User: The target is a gamma-butyrobetaine hydroxylase-like N-terminal domain-containing protein from Pseudomonadota, and the starting design is a 72-residue minibinder.

Target: MQNPVPEEIRLRPDRAVLALVYGGQTRELPAEYLRVYSPSAQVRGHAPGQEVLQTGKLGVLINDLEPVGHYALKIVFSDGHDSGLYDWDYLYKLAHGYDTMWRDYLARLQVAGASRTPSAADAPAPKKKGGHGCGGGGCGGH

Starting design: MSVVERALREAERWMGLRPGLRLIRYEVEEERADGYLFLTFKLFYTDDPDEYFVVYFRIGADLKPRLEEFRR

Here is the predicted structure of the unmutated complex.
Amino acid sequence: MQNPVPEEIRLRPDRAVLALVYGGQTRELPAEYLRVYSPSAQVRGHAPGQEVLQTGKLGVLINDLEPVGHYALKIVFSDGHDSGLYDWDYLYKLAHGYDTMWRDYLARLQVAGASRTPSAADAPAPKKKGGHGCGGGGCGGH
Amino acid sequence: MSVVERALREAERWMGLRPGLRLIRYEVEEERADGYLFLTFKLFYTDDPDEYFVVYFRIGADLKPRLEEFRR
């Protein structure tokens, strides 16, 4: 089954939302949503069941949009990801499935114990172990 | 090739998402703001002056037209 090509494609000036118009109705797709559902093999994996949960993508923006032939839109993201080709059928599904797909994504993050926030959770091994300077040599370096 | 000519070629790629239409003529408006060049193309594909696509680009120092809007 083939879905329509959008009537309009608009990138908001803040580059955080792609607006697509279908049948006179505007569907707004956050850049983060597009990013975490990228159809790239880096996200979908190379075989069924190898999908890679995308984490830490809060704040990702769309740097560029490029048409690919007559069948797809290439989206270049601010984190450097540019390997997803969004065919028109997939874009339609993303535009019309946002509530369900976003809820599912958030649930998968919760199950994985992961976050949308770029990984401040990697908070470094702080130098406050005992509050020492390196006068004693054995700085916590490895 | 001028930046407008490169941008026109890019605008035609966007119009090409609608196969079977051919460019008859175009109009372009230029505006400069905040270190960017903005180009607004009207791409006409019939003799009707009310039937055209709009392609709106922002062009920075790399001279690459970056899409802001594509619509009828």

How does the binder sit?

Model: Its fourth strand pairs with a target strand, binder E68 and F70 making backbone hydrogen bonds to target L11 and I9. Its first helix lays W14 and L17 around target P67, while binder K64 and R66 form salt bridges with an acidic patch. All structures and binding outcomes here are predictions, with no measurements behind them.

User: Take that as the parent sequence, to be replaced whenever a design beats it. Binder L17 rests against target P67 and W88, while binder L67 only grazes the target. Does L17G/L67Y strengthen binding?

Model: No, predicted binding gets far weaker, and no reliable placement emerges. Glycine may cost both packing and helix stability, or tyrosine may crowd the interface, but the two swaps cannot be separated.

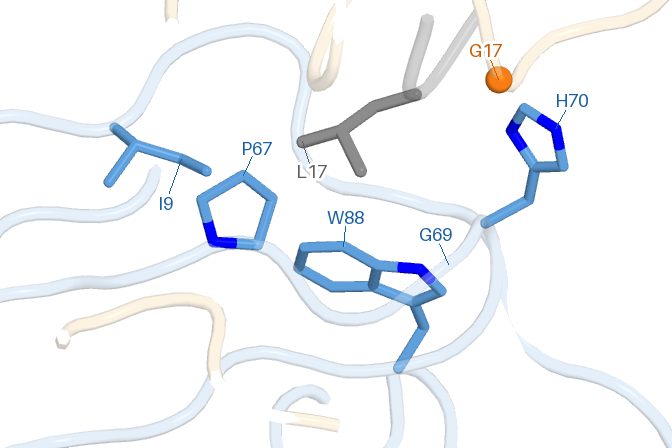
Binder L17G is overlaid on the parent pose, with the old side chain gray, the new residue orange, and target residues including P67 and W88 blue. Only one of the repeated predictions is pictured each time, with dashes for its possible hydrogen bonds; the description keeps to bonds found in a majority of the models.

User: Binder R13 lies against target P67 and hydrogen-bonds to its backbone, and binder R71 touches target E8. Following R13K/R71N, how does the design compare with the parent sequence?

Model: It is predicted to bind worse. Binder N71 still touches target E8, but K13 only brushes target P67, and binder R18 loses its bond to target P6. Lysine may lack the reach and hydrogen-bonding geometry of arginine, though either swap could be responsible.

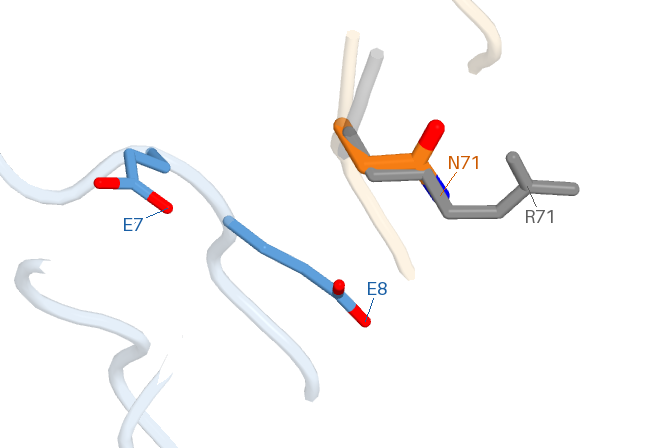
Binder R71N is shown beside target E7 and E8.

User: Binder R66 forms a salt bridge with target D64, R71 touches target E8, and R72 skims target E7. Does R66Q/R71Y/R72L improve binding?

Model: No, it makes predicted binding worse. Binder Q66 bonds to the backbone of target N63, Y71 stays against target E8, and L72 gains packing and a backbone bond with target E7. These contacts may not repay the lost salt bridge and the bond from binder R18 to target P6, which disappears again.

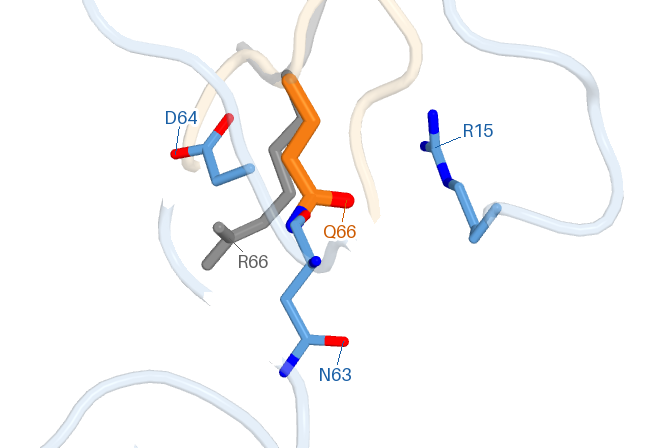
Binder R66Q is shown with target R15, N63 and D64.

User: Would R66D alone, changing that partner of target D64, outcompete the parent sequence?

Model: No, it would be expected to lose badly, and it has no convincing docked position. Aspartate puts a negative charge where a positive one meets target D64, probably turning attraction into repulsion.

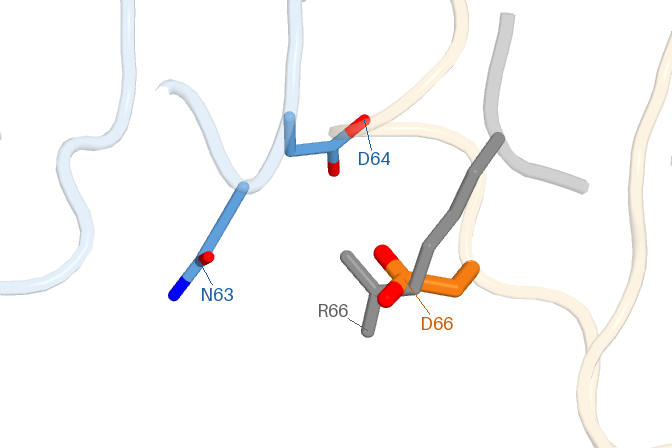
Binder R66D is overlaid on the parent pose near target N63 and D64.

User: Binder M15 has no lasting target contact, and R18 bonds to the backbone of target P6 and E7. With M15R/R18Y, is binding tightened or loosened?

Model: Tightened, by the look of the prediction, so this becomes the parent sequence. Binder Y18 keeps the bond to target P6 and leans on target V5, while binder R15 makes no steady contact. Binder E69 now touches target E8, and R72 pairs backbones with target E7. An aromatic ring against a nonpolar valine plausibly helps, although neither swap is tested alone.

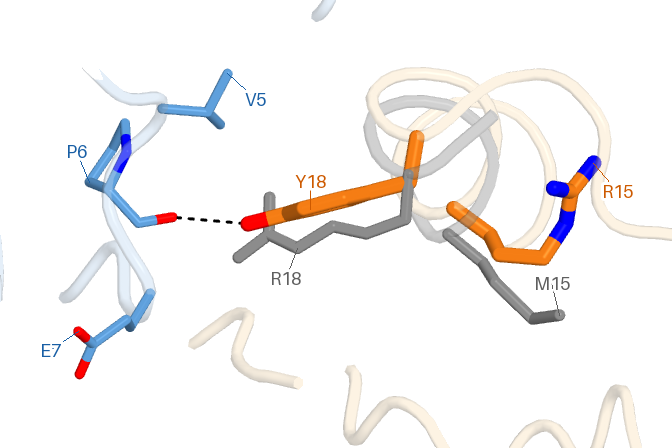
Binder M15R/R18Y is shown with target V5, P6 and E7.

User: Binder W14 nestles among target L65, E66, P67 and L73, and R72 has that backbone bond to target E7. Does W14Y/R72H strengthen binding?

Model: No, computed binding gets far weaker, and the binder's position becomes uncertain. Histidine could in principle keep a backbone bond, so suspicion falls on tyrosine, which may be too small to cover this largely nonpolar patch as tryptophan does.

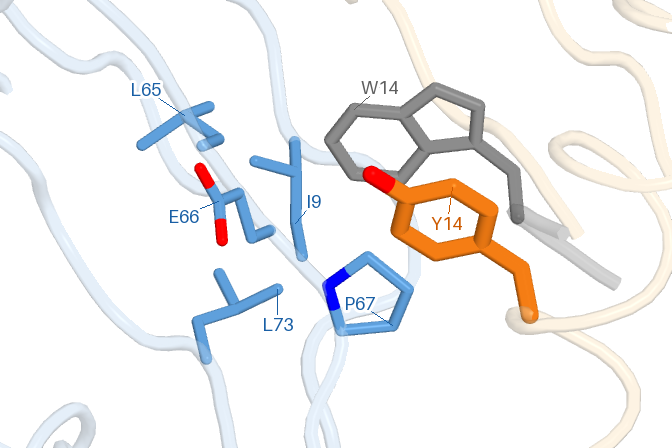
Binder W14Y is shown among target I9, L65, E66, P67 and L73.

User: Binder L67 only lightly contacts target I9, L11, R15 and L65. Following L67W, how does the design compare with the parent sequence?

Model: It is predicted to bind far worse, with no dependable pose. Light contact need not mean spare room: the bulky indole may push the paired strands apart or disturb the binder's own packing.

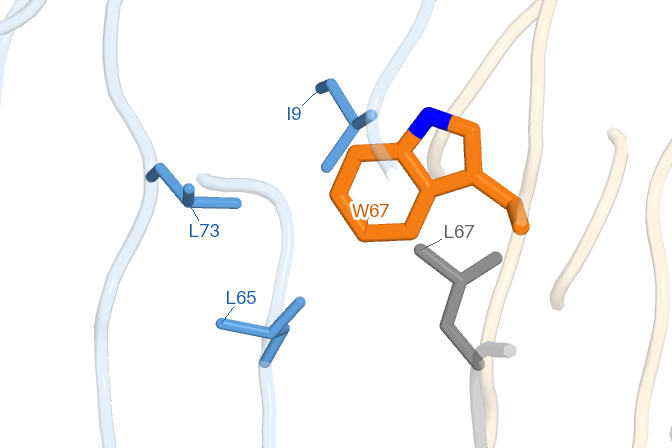
Binder L67W is overlaid on the parent pose near target I9, L65 and L73.

User: Binder E10 grazes target P67, L17 sits against target P67, H70 and W88, and R66 pairs with target D64. Does E10A/L17F/R66I improve binding?

Model: No, it makes modelled binding much worse and leaves the docking unresolved. Isoleucine cannot form the salt bridge, and phenylalanine may fit poorly in leucine's place, but each swap's share is unknown.

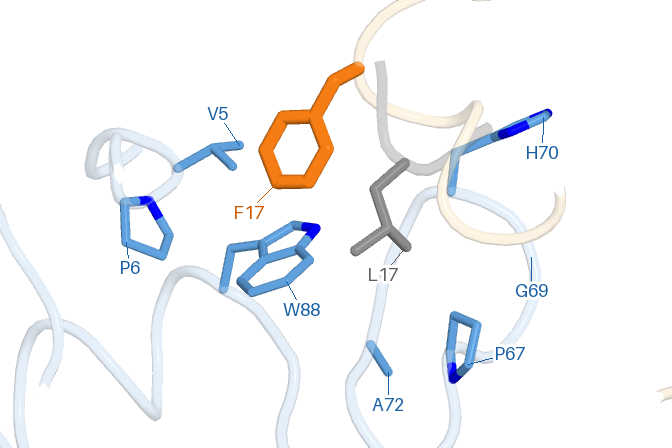
Binder L17F is overlaid on the parent pose near target V5, P67, H70 and W88.

User: L17M/R58H changes the same leucine along with binder R58, which lies near the like-charged target R15. Would it outcompete the parent sequence?

Model: No, it is predicted to lose heavily, with no trustworthy placement. The contacts do not readily explain this, since methionine stays nonpolar and histidine should ease repulsion. Leucine's branched shape may matter, or R58 may support the binder's fold.

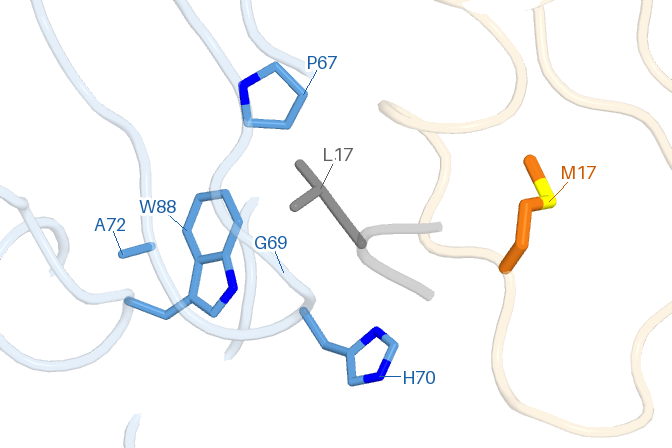
Binder L17M is overlaid on the parent pose beside target P67, H70 and W88.

User: Binder F70 packs and pairs backbones with target I9, and L17 meets target P67, H70 and W88. With L17N/F70M, is binding tightened or loosened?

Model: Loosened, according to the prediction. Binder M70 keeps both interactions with target I9 and also touches target E8, but N17 holds only target H70. Binder Y18 loses its bond to target P6, and binder P19 its contact with target H70. Polar asparagine is probably a poor match for the proline and tryptophan rings.

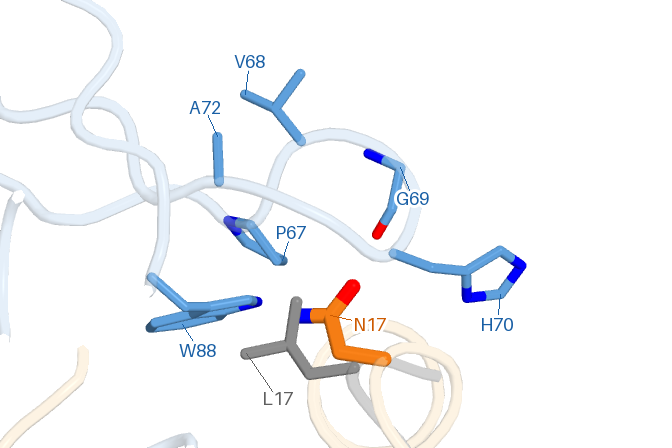
Binder L17N is shown with target P67, H70 and W88.

User: Binder Y18 contacts target V5 and P6, and K64 bridges to target D64 and E66. Binder E68 pairs backbones with target L11 and forms a salt bridge with target R15. Does Y18H/K64R/E68Y strengthen binding?

Model: No, predicted binding gets much weaker, and no clear arrangement emerges. Three separate contact sites change together, so the loss cannot be pinned on any one swap.

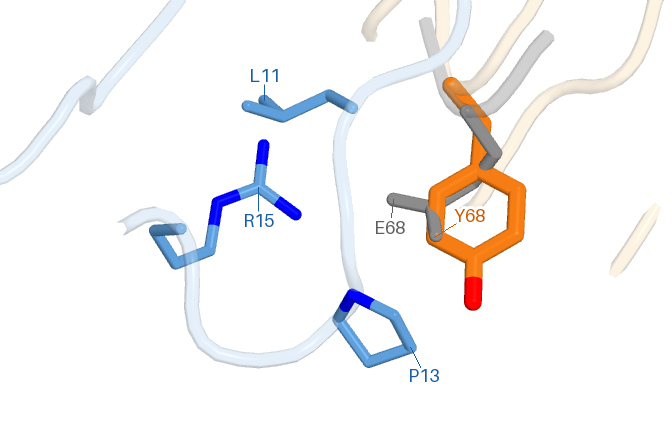
Binder E68Y is overlaid on the parent pose near target L11, P13 and R15.

User: Binder L67 brushes the target, E68 holds target L11 and R15, and E69 touches target E8 and R10. Following L67E/E68P/E69K, how does binding compare?

Model: It is computed to be far worse than for the parent sequence, without a credible pose. Proline lacks the backbone NH used in strand pairing, and glutamate at binder position 67 would bring charge to mostly nonpolar surroundings. Either could undo the interface.

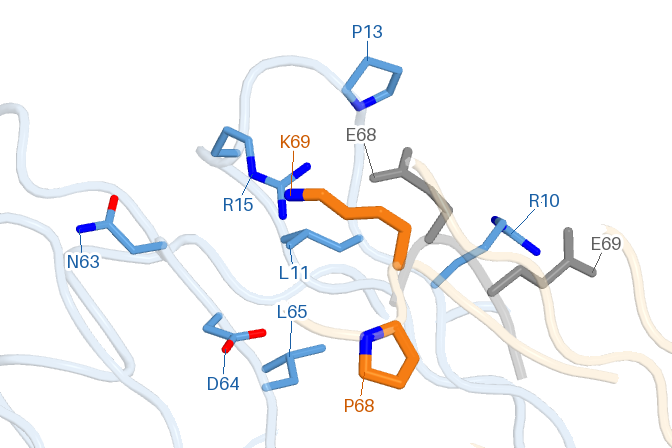
Binder E68P/E69K is overlaid on the parent pose near target R10, L11 and R15.

User: Besides touching target R10, binder E69 holds its negative charge close to target E8. Does E69T improve binding?

Model: Yes, in the prediction, and this design becomes the parent sequence. Binder T69 keeps the contact with target E8 but leaves target R10. The likely gain is relief from repulsion, and threonine's branched side chain also suits a strand.

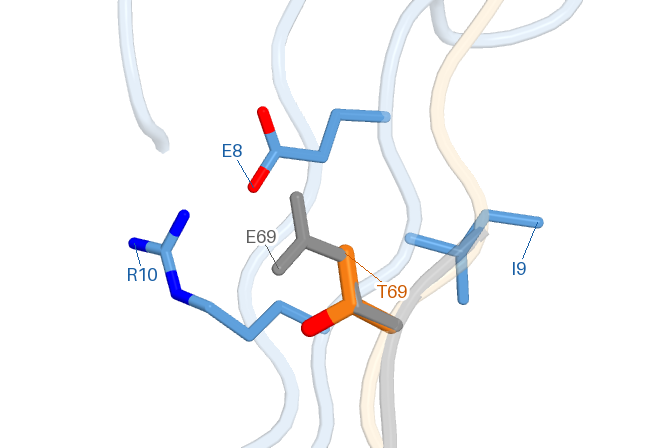
Binder E69T is shown beside target E8, I9 and R10.

User: Binder T69 rests on target E8, while binder loop residues Y45 and D47 make no lasting target contact. Would Y45P/D47E/T69H outcompete the parent sequence?

Model: Yes, the prediction suggests it would, and all three swaps carry forward. Binder H69 hydrogen-bonds to target E8 and lies against target R10. In the binder's helix, W14 gains contact with target I9, L17 with target V5, and G16 a backbone bond to target H70. Histidine's reach is the likeliest reason, though binder P45 and E47, still without steady contacts, could act indirectly.

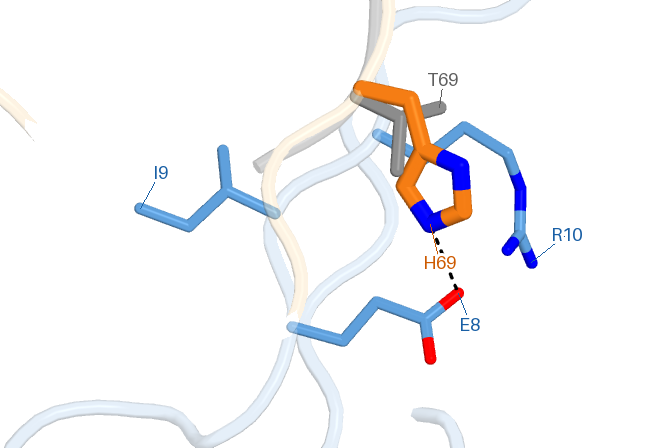
Binder T69H is shown beside target E8, I9 and R10.

User: Binder R66 both packs against target D64 and forms a salt bridge with it, and L67 skims target I9, L11, R15 and L65. With R66H/L67A, is binding tightened or loosened?

Model: Greatly loosened, as modelled, with no settled position. Histidine is shorter and mostly neutral, so the salt bridge probably goes, and alanine may leave a gap where leucine fits.

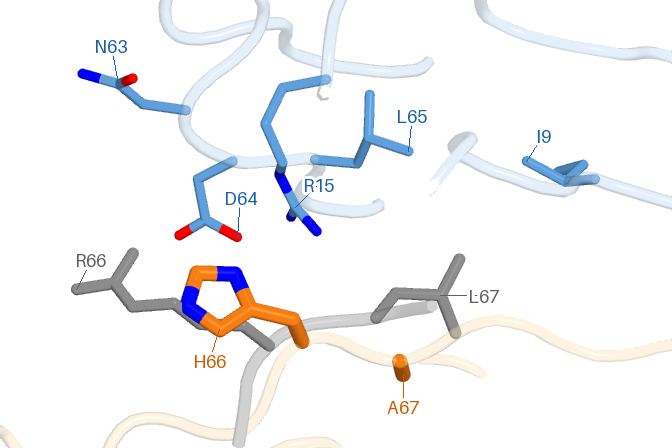
Binder R66H/L67A is overlaid on the parent pose near target I9, D64 and L65.

User: Binder G16 bonds through its backbone to target H70, Y18 contacts target V5 and P6, and R71 touches target E8. Does G16F/Y18Q/R71L strengthen binding?

Model: No, predicted binding gets far weaker. Binder F16 presses on target H70 and W88 without the hydrogen bond, Q18 has no steady contact, and L71 still touches target E8. Binder W14 also loses target I9, and R66 its packing against target D64. Added bulk may shift the helix while losing tyrosine frees the adjoining loop.

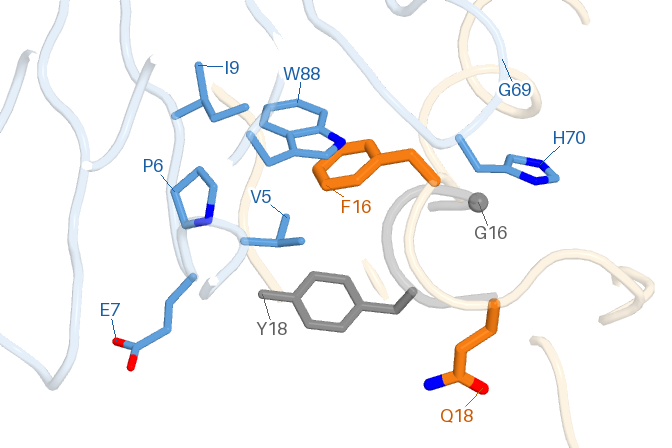
Binder G16F/Y18Q is shown with target V5, P6, H70 and W88.

User: Binder S2 has no steady contact, E68 holds target L11 and R15, and H69 meets target E8 and R10. Following S2T/E68Y/H69Y, how does the design compare with the parent sequence?

Model: It is predicted to bind better, and the swaps are kept. Binder Y68 retains the backbone bond to target L11 and trades the salt bridge for packing against target L11, P13 and R15. Binder Y69 hydrogen-bonds to target E8 and lies against both it and target R10, while T2 makes no steady contact. Broader aromatic packing probably helps, though no swap is isolated. E68Y also appears in the much weaker Y18H/K64R/E68Y design, so a losing combination does not rule out each member.

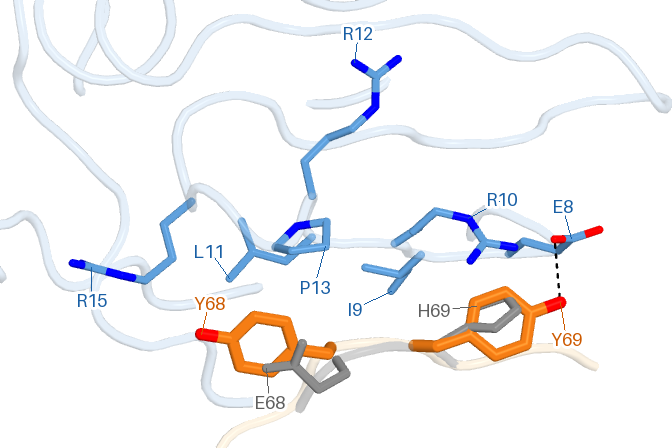
Binder E68Y/H69Y is shown with target E8, R10, L11, P13 and R15.

User: Which design is best overall?

Model: That last one, which is predicted to bind far better than the start. It carries S2T/M15R/R18Y/Y45P/D47E/E68Y/E69Y.

Final design: MTVVERALREAERWRGLYPGLRLIRYEVEEERADGYLFLTFKLFPTEDPDEYFVVYFRIGADLKPRLYYFRR

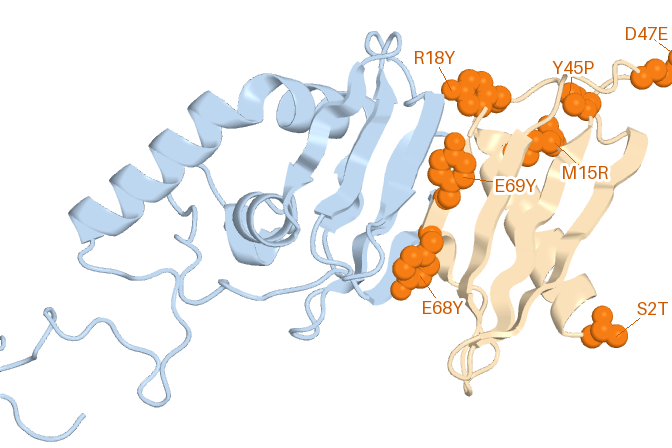
The final complex shows the target in pale blue and the binder in pale orange, with side chains that differ from the start as orange spheres.

User: What does this target want from a binder?

Model: The predictions favor an unbroken strand, with binder positions 68, 70 and 72 pairing backbones with target L11, I9 and E7. Along it, they favor an uncharged hydrogen-bonding residue at binder position 69, and the best design has tyrosine at both 68 and 69. Binder R66 and K64 supply positive charge for target D64 and E66, and every design replacing R66 fares worse.

On the helix side, they favor binder W14 and L17 on the nonpolar surface around target P67, L73 and W88, with R13, a small G16 and an aromatic Y18 alongside, although this evidence comes from combined swaps.

The clearest things to avoid are negative charge at binder positions 66 and 69, near target D64 and E8, and extra bulk at binder position 67, where no design replacing leucine holds up. Proline in the pairing strand and a polar residue at binder position 17 also look unfavorable, with less certainty.